# Fitting an antibody along the helices of an H-NS protein

Midway along one helix of this target sits a glutamate, an acidic side chain that the starting antibody met with both a salt bridge and a hydrogen bond. The target belongs to the H-NS histone family of Pseudomonadota, proteins that organize bacterial DNA, and the binder was an antibody Fv. All structures and binding changes described here were computed, and none was observed in an experiment.

Target sequence: MNLTQLLDEISKLDNATFVELTNQLSAQRQKRAQEIQAAAEQQIAVLTGGEAKAKGKRRPAAAKYVHPQSGQTWTGQGRQPKWFSEYLEKGGNEEDLKIK

Starting design: VH: DVQLQESGPSLVKPSQTLSLTCSVTGDSITRSIWSWIRKFPGNRLEYMGYVFTDDLTSYNPSLKSRISITRDTSKNQYYLDLNSVTTEDTATYYCANVAGTYWGQGTLVTVSA VL: DIVLTQSPATLSVTPGNSVSLSCRASQSVDSFLHWYQQKSHESPRLLIKYASQLVSGIPSRFRGRGRGTRFRLSINSVETEDFGMYFCQQTMNNPRTFGGGTKLEIK

Folding the sequences together gives this model.
Amino acid sequence: MNLTQLLDEISKLDNATFVELTNQLSAQRQKRAQEIQAAAEQQIAVLTGGEAKAKGKRRPAAAKYVHPQSGQTWTGQGRQPKWFSEYLEKGGNEEDLKIK
Amino acid sequence: DVQLQESGPSLVKPSQTLSLTCSVTGDSITRSIWSWIRKFPGNRLEYMGYVFTDDLTSYNPSLKSRISITRDTSKNQYYLDLNSVTTEDTATYYCANVAGTYWGQGTLVTVSA
Amino acid sequence: DIVLTQSPATLSVTPGNSVSLSCRASQSVDSFLHWYQQKSHESPRLLIKYASQLVSGIPSRFRGRGRGTRFRLSINSVETEDFGMYFCQQTMNNPRTFGGGTKLEIK
């Protein structure tokens, strides 16, 4: 559904349903404003010479690869682990190690 | 003058699909967003989801793998399909508009072997 | 899921007296909190929308208040037709959720 089709369907709504929709959009706008404010506060804390002080920061990058037998993982960032390099050297395919 | 009426089976066996119809009279279903709510024994209400258009639905995450809510504007009806039911799905099922101002009478569906 | 906790579970009252029912949300629902009445063998009836807005056709003895996580429904001078179940509902987040209900019964 494209935006023009959506606006056409909204235009058909009775007044009570339209008001419900506008109230839900207002709530979503408030949630987004709060998220932007929190992100800005975090960035300001970083720029004022400190490490980010907020708890619950985003998780470290998710693992992208896993060794099929040992269960060791790698994010795909930084230096390749020896187990990853050895697998490729033995003729393995990188795709075989990706977490699906 | 808007009226909603649920219809469908009152008894469904476990593992089957529960299928209900809500018939709307007195206005076109294109004028609102339409929901299904159920009430379990013991007076617990659960919001199941709603349909706005054929492409825009919202489902309770606890039901998302099993639920489908659809509409047919030519018949002025909308539907509930709940797959793979168990005895825990025994409830009175209501159709209602999303604003909550119009409700059907409710239909008891018992899931029993 | 946002959990709505209603108290008391049962409230016994003599007609003519006033009562207040509580609904507490596990997180802020702002003003997206609504009140329903359900009498025996009837469908739910919307009384109050958006915490405090009286629905057309509902008697003025019903009054809602609250914002955020704490809400109350007041009924001034309870009448015999007011006995039944009362449910709060939040519509801030999916899934929309209901409270467990308060039974209003004759003392």
């Amino acid at each position: 559904m494209n935006l023009t089709q959506l606006l056409d369907e909204i235009s058909k709504l009775d007044n009570a349903t339209f008001v419900e929709l506008t109230n839900q959009l207002s709530a979503q706008r408030q949630k987004r404003a709060q998220e932007i404010q929190a992100a800005a506060e975090q960035q300001i804390a970083v720029l004022t010479g400190g490490e980010a002080k907020a708890k619950g920061k985003r998780r470290p990058a998710a693992a992208k690869y896993v060794h099929p037998q040992s269960g060791q993982t790698w994010t795909g960032q930084g230096r390749q682990p020896k187990w990853f390099s050895e697998y490729l050297e033995k003729g393995g395919n990188e795709e075989d190690l990706k977490i699906k | 003058d808007v009226q909603l009426q649920e219809s469908g089976p009152s008894l469904v066996k476990p593992s089957q699909t529960l299928s209900l119809t809500c018939s709307v009279t007195g206005d076109s279903i294109t004028r609102s967003i339409w929901s299904w709510i159920r009430k379990f024994p013991g007076n617990r209400l659960e919001y199941m989801g709603y349909v706005f258009t054929d492409d825009l639905t919202s489902y309770n995450p606890s039901l998302k793998s099993r639920i489908s809510i659809t509409r047919d504007t030519s018949k002025n009806q909308y539907y509930l399909d709940l797959n793979s039911v168990t005895t825990e799905d025994t409830a009175t099922y209501y159709c209602a508009n999303v604003a909550g101002t119009y409700w059907g009478q409710g239909t008891l569906v018992t899931v029993s072997a | 899921d946002i959990v709505l906790t209603q108290s008391p579970a049962t409230l016994s009252v003599t007609p003519g007296n006033s009562v207040s029912l509580s609904c507490r949300a596990s997180q802020s629902v702002d003003s997206f909190l609504h009140w329903y009445q359900q009498k025996s063998h009837e469908s739910p009836r919307l009384l109050i929308k958006y915490a405090s807005q009286l629905v057309s056709g509902i008697p003025s003895r019903f009054r809602g208040r609250g914002r955020g996580t704490r809400f109350r429904l007041s009924i001034n001078s309870v009448e015999t037709e007011d006995f039944g179940m009362y449910f709060c509902q939040q519509t801030m987040n999916n899934p929309r959720t209901f409270g467990g209900g308060t039974k209003l019964e004759i003392k």

Numbering is sequential along each chain. Binder residues carry a VH or VL label, and unlabelled residues belong to the target.

That glutamate, Glu20, was held by VL Arg96 and VL Tyr50, while VL Phe32 lay farther along the helix, against Asn23, Gln24 and Ala27. VH covered the N-terminal end of the site, from Met1 to Thr17. Each mutant was made from the best design so far and compared with it.

## The VH loops and the central helix

With serine in place of VH Asp54, the binder was predicted to grip the target better. Neither residue made a steady contact, so the contacts leave the gain unexplained. One possibility is that shedding a negative charge helped near a surface bearing Glu9 and Asp14. The serine was carried forward.

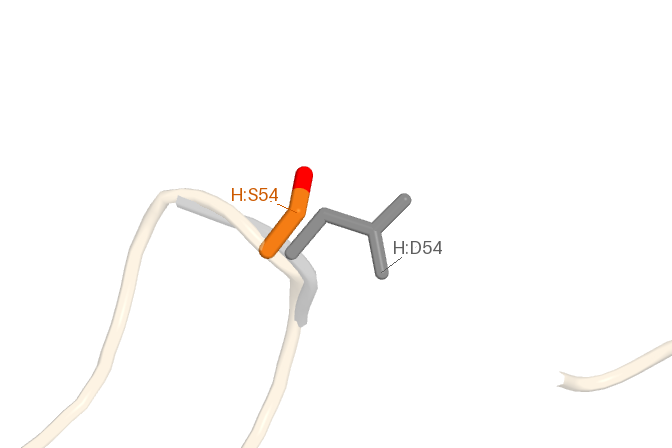
Serine in place of VH Asp54, with no target residue near enough to draw; close-ups show old side chains in gray, new ones in orange and target residues in blue. Dashes in these pictures mark polar contacts in a single prediction; some don't hold up in repeat predictions, and the text doesn't count them.

The sequence containing glutamine in place of VH Ile33 bound far more loosely in the prediction. Isoleucine had rested against Thr17, and the mutant could not be placed on the target with confidence. A flexible, polar amide was probably a poor substitute for a compact hydrophobic side chain, and the isoleucine stayed.

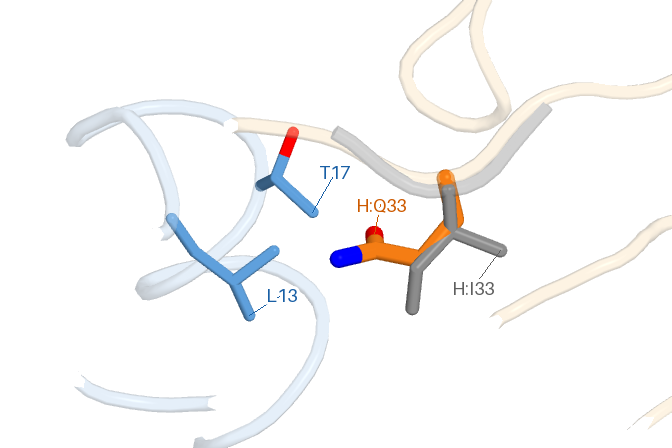
Glutamine in place of VH Ile33, overlaid on the earlier pose beside Leu13 and Thr17.

Lysine in place of VH Arg31, together with histidine in place of VL Phe32, was predicted to make the binder much less potent. The arginine had leaned on Asp14 and shared a backbone-to-backbone hydrogen bond with it, while the phenylalanine had covered Asn23, Gln24 and Ala27. No reliable pose emerged, and either mutation could have been responsible. Both were dropped.

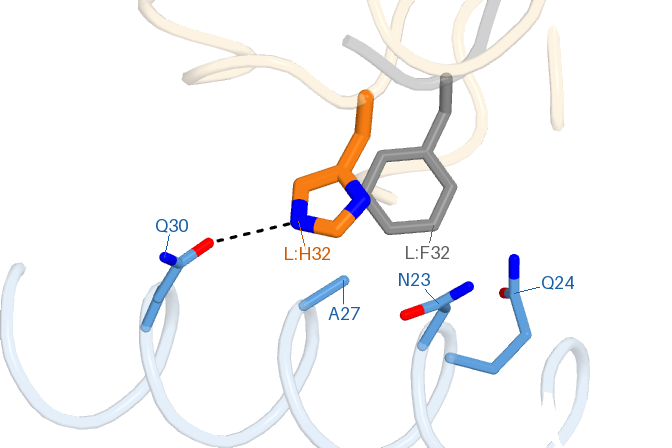
Histidine in place of VL Phe32, with Asn23, Gln24, Ala27 and Gln30.

With leucine in place of VH Arg31 and glycine in place of VH Leu56, the modelled grip was far worse. The binding arrangement became uncertain, and the pair was discarded. Leucine removed a positive charge beside Asp14, and glycine removed the side chain that had lain against Met1, so each was a plausible cause.

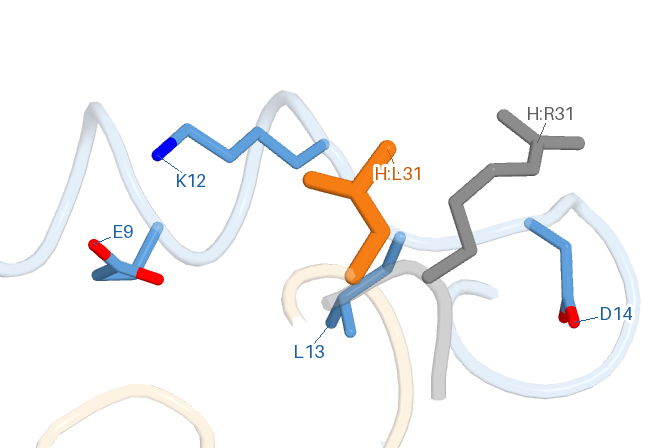
Leucine in place of VH Arg31, overlaid on the earlier pose near Glu9, Lys12, Leu13 and Asp14.

The sequence containing leucine in place of VH Ser32 was computed to bind more loosely. Serine had hydrogen-bonded to Thr17, whereas leucine only grazed Leu13, Asp14 and Thr17. The binder shifted, gaining a hydrogen bond from VL Thr91 to Gln24 but losing the salt bridge between VL Arg96 and Glu20. This spot seemed to suit a small polar residue, and the serine remained.

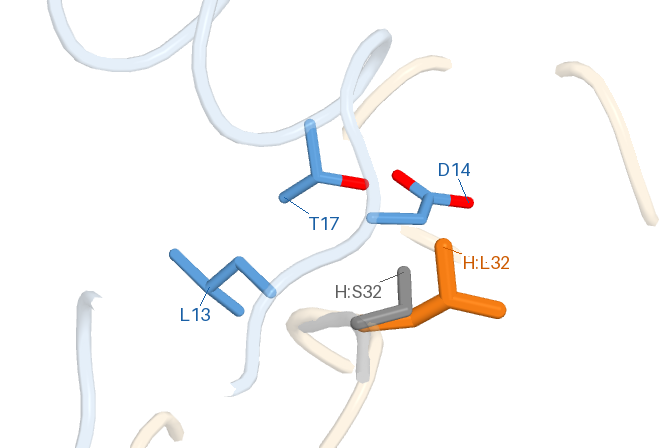
Leucine in place of VH Ser32, beside Leu13, Asp14 and Thr17.

## The VL rings around Asn23

Tryptophan in place of VL Phe32, plus phenylalanine in place of VL Tyr50, left the binder far less potent by prediction, and neither was kept. The first enlarged the ring over Asn23, Gln24 and Ala27, and the second removed a hydroxyl that had bonded to Asn23. With no trustworthy pose, crowding and a lost hydrogen bond both remained possible explanations.

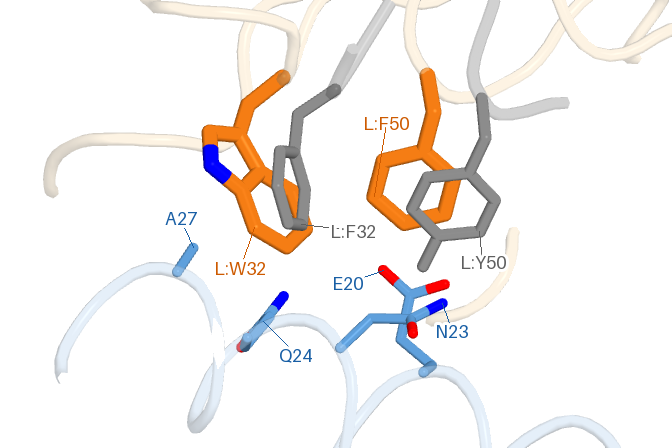
Tryptophan in place of VL Phe32 and phenylalanine in place of VL Tyr50, with Glu20, Asn23, Gln24 and Ala27.

With aspartate in place of VL Phe32, the binder was expected to grip far worse. Again no dependable pose was found, but here the loss traced to a single mutation. A short, charged side chain presumably could not replace a broad ring against Ala27 and its neighbours, so the phenylalanine stayed.

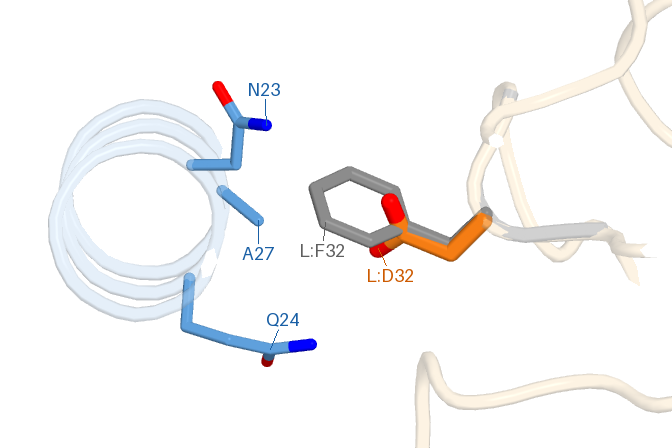
Aspartate in place of VL Phe32, overlaid on the earlier pose by Asn23, Gln24 and Ala27.

## The rim of the site and the polar contacts within

The sequence containing phenylalanine in place of VH Leu56 and glutamate in place of VL Asp30 bound with about the same predicted tightness. The ring kept the contact with Met1 and also reached Leu6, while the acid traded a faint touch on Gln30 for one on Ala27. The extra packing brought no net benefit, and the pair was set aside.

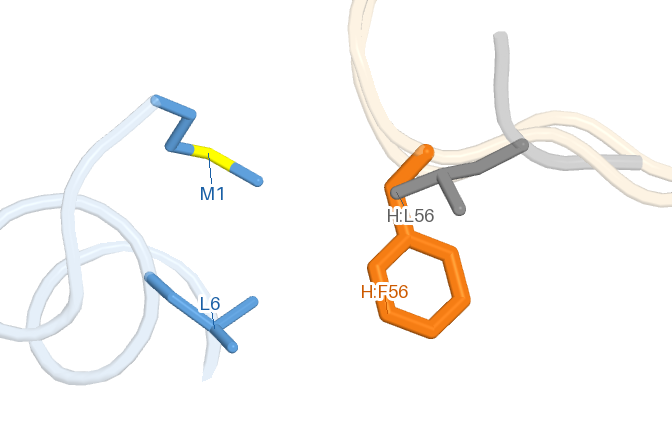
Phenylalanine in place of VH Leu56, with Met1 and Leu6.

Asparagine in place of VL Asp30 left the computed potency essentially unchanged. Both side chains merely brushed Gln30, which suggested that the charge here mattered little. The mutation was not adopted.

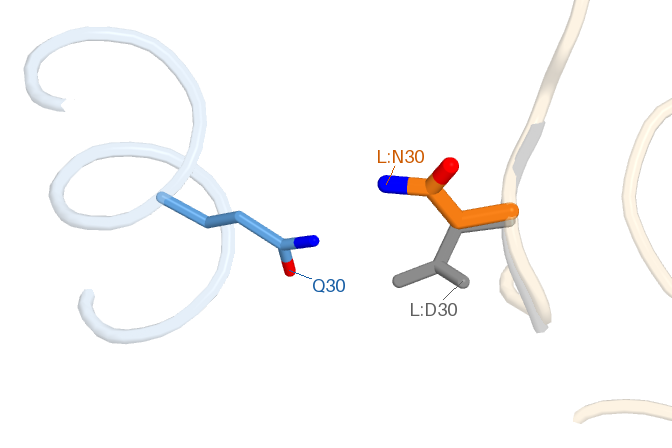
Asparagine in place of VL Asp30, next to Gln30.

With asparagine in place of VH Thr30 and histidine in place of VL Ser28, the predicted grip was worse. Threonine had skimmed Glu9, Lys12 and Leu13, and asparagine skimmed only the last two. Neither residue at VL 28 made a steady contact. VH Asp27 came close to the like-charged Asp14, but these small differences did not clearly explain the loss. Both mutations were dropped.

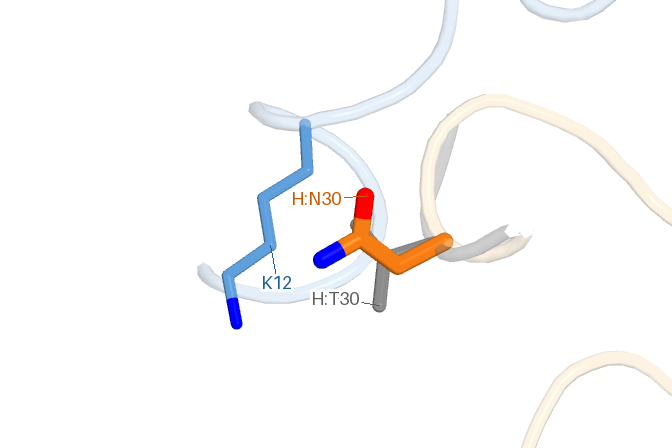
Asparagine in place of VH Thr30, near Lys12.

The sequence containing phenylalanine in place of VH Leu56 and tyrosine in place of VL Arg96 was modelled as binding about as tightly. Phenylalanine again reached Met1 and Leu6. The pose shifted, and tyrosine gave up the Glu20 salt bridge for a light touch on Gln24. That bridge therefore looked dispensable, at least in this combination, though the pair was not carried forward.

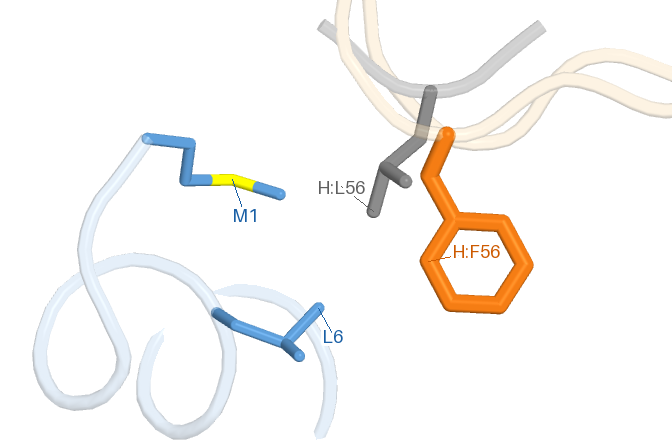
Phenylalanine in place of VH Leu56, shown with Met1 and Leu6.

Threonine in place of VH Ser32, along with asparagine in place of VL Thr91, was predicted to make the binder less potent. The new threonine kept the hydrogen bond to Thr17 and packed against it too. The asparagine retained a backbone hydrogen bond with Gln24 and added a bond to Glu20. These richer contacts did not account for the result, and neither mutation was retained.

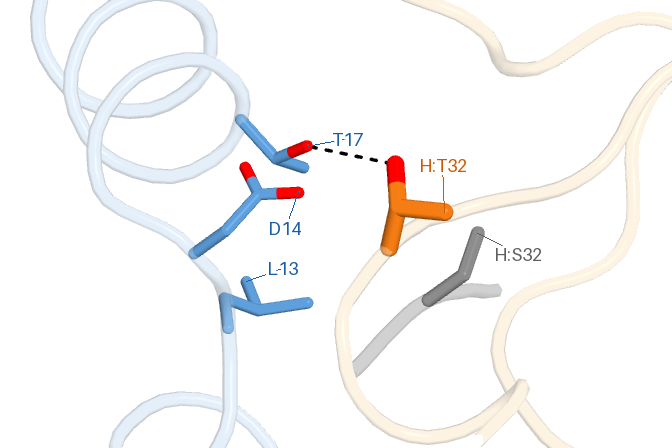
Threonine in place of VH Ser32, with Leu13, Asp14 and Thr17.

## The helix face from Ala16 to Lys31

With tyrosine in place of VL Phe32 and phenylalanine in place of VL Met92, the computed grip was better. Tyrosine kept a ring against Asn23 and Ala27 and added hydrogen bonds to their backbone. Methionine had hardly reached Gln24 and Ala27, but phenylalanine lay across Ala27, Gln30 and Lys31, with a backbone hydrogen bond to Lys31. VL Asn93 also bonded to Lys31, although VH Asp27 sat near Asp14.

The wider coverage of the helix probably helped, but the credit could not be divided between the two mutations. Both joined the best design so far.

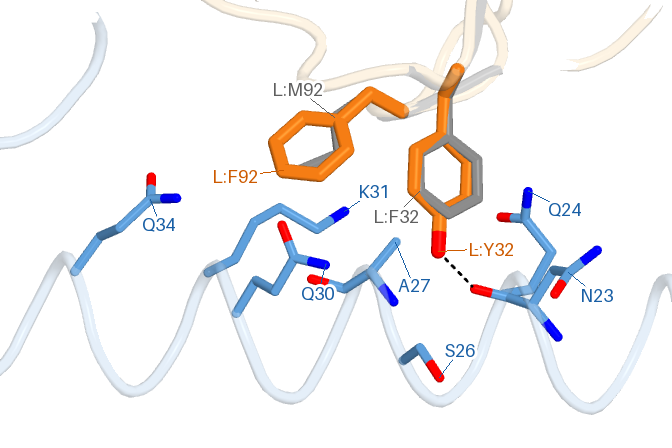
Tyrosine in place of VL Phe32 and phenylalanine in place of VL Met92, with the old binder overlaid on the new pose near Asn23, Ala27, Gln30 and Lys31.

The sequence containing serine in place of VL Asp30 bound with much the same predicted tightness. Serine turned a glancing contact with Gln30 into a hydrogen bond, yet such a bond at the rim may do little more than replace one to water. The aspartate stayed.

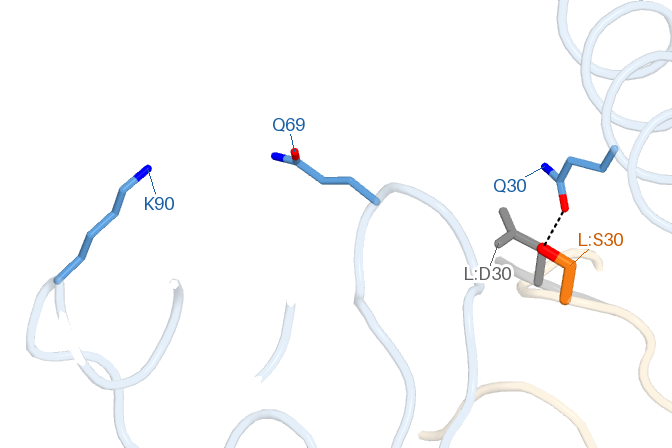
Serine in place of VL Asp30, with Gln30, Gln69 and Lys90.

Valine in place of VH Ala99, together with phenylalanine in place of VL Asn93, raised the predicted potency. Valine preserved alanine's contact with Glu20 and extended it to Ala16. Phenylalanine exchanged the hydrogen bond to Lys31 for packing against that residue, whose long carbon chain can suit an aromatic ring. Either added nonpolar contact may have helped, and both mutations were carried forward.

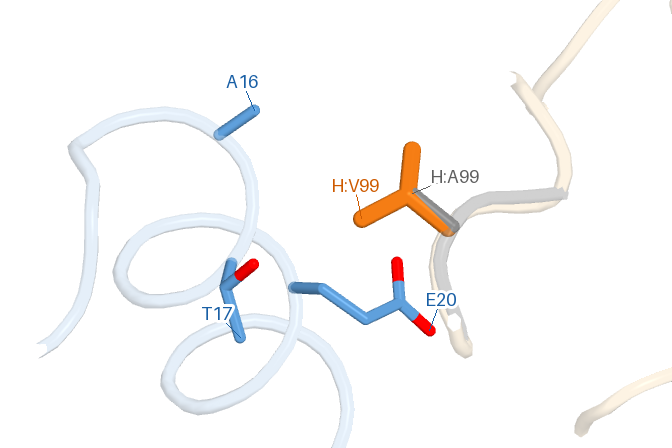
Valine in place of VH Ala99, with Ala16, Thr17 and Glu20.

With asparagine in place of VL Tyr32, the binder was predicted to grip worse. Tyrosine's packing and hydrogen bonds gave way to faint touches on Gln24, Ala27 and Gln30. VL Tyr50 moved its hydrogen bond from Asn23 to Gln24 and settled against Glu20, and VL Phe92 reached Gln34. Meanwhile, VH Val99 lost Ala16 and VL Thr91 lost its bond to Gln24. The ring appeared to steady its neighbours as well as cover the helix, and it was retained.

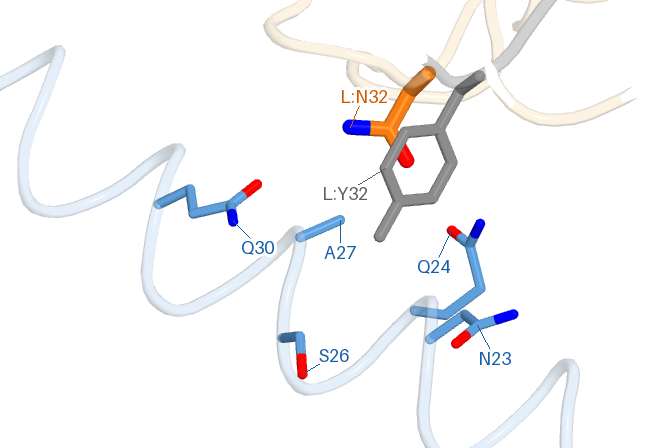
Asparagine in place of VL Tyr32, with Asn23, Gln24, Ser26, Ala27 and Gln30.

## The target's N-terminus

The sequence containing valine in place of VH Thr53 and asparagine in place of VH Asp55 was expected to bind about as tightly. Valine kept threonine's contact with Glu9 and added Met1, while asparagine lost aspartate's contact with Met1. The two effects may have cancelled, and the pair was not adopted.

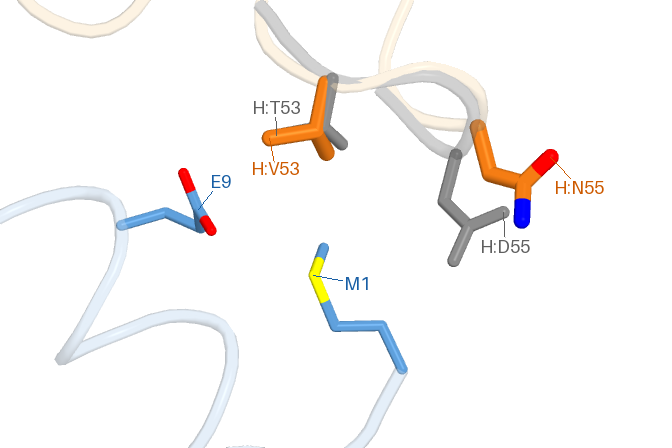
Valine in place of VH Thr53 and asparagine in place of VH Asp55, with Met1 and Glu9.

## The whole interface

The best design overall carried five mutations: VH Ser54 and Val99, and VL Tyr32, Phe92 and Phe93. It was predicted to bind far better than the starting design, with moderate confidence in the modelled interface.

Final design: VH: DVQLQESGPSLVKPSQTLSLTCSVTGDSITRSIWSWIRKFPGNRLEYMGYVFTSDLTSYNPSLKSRISITRDTSKNQYYLDLNSVTTEDTATYYCANVVGTYWGQGTLVTVSA VL: DIVLTQSPATLSVTPGNSVSLSCRASQSVDSYLHWYQQKSHESPRLLIKYASQLVSGIPSRFRGRGRGTRFRLSINSVETEDFGMYFCQQTFFNPRTFGGGTKLEIK

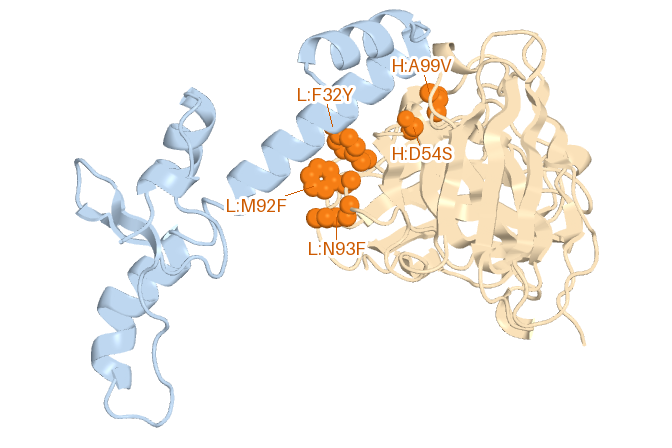
The final complex, with the target in pale blue, the binder in pale orange and the side chains that differ from the start as orange spheres.

The predictions favored aromatic cover on the helix from Asn23 to Lys31. That meant phenylalanine or tyrosine at VL 32, with tyrosine able to bond to the target's backbone. Phenylalanines at VL 92 and 93, and valine at VH 99 against Ala16 and Glu20, each arrived as half of a favorable pair.

Around Thr17, the models preferred a small hydroxyl at VH 32 and hydrophobic isoleucine at VH 33, and at nearby VH 54 serine did better than aspartate. The final interface also rested on VH Arg31 at Asp14, VL Tyr50 at Glu20 and Asn23, and VH Phe52 and Arg71 around Glu9, though none was tested alone.

The changes to avoid, by these predictions, were a short polar or acidic residue at VL 32, leucine's bulk at VH 32 and glutamine at VH 33. Extra contacts at the rim, through VL 30 or VH 56, brought no evident predicted gain.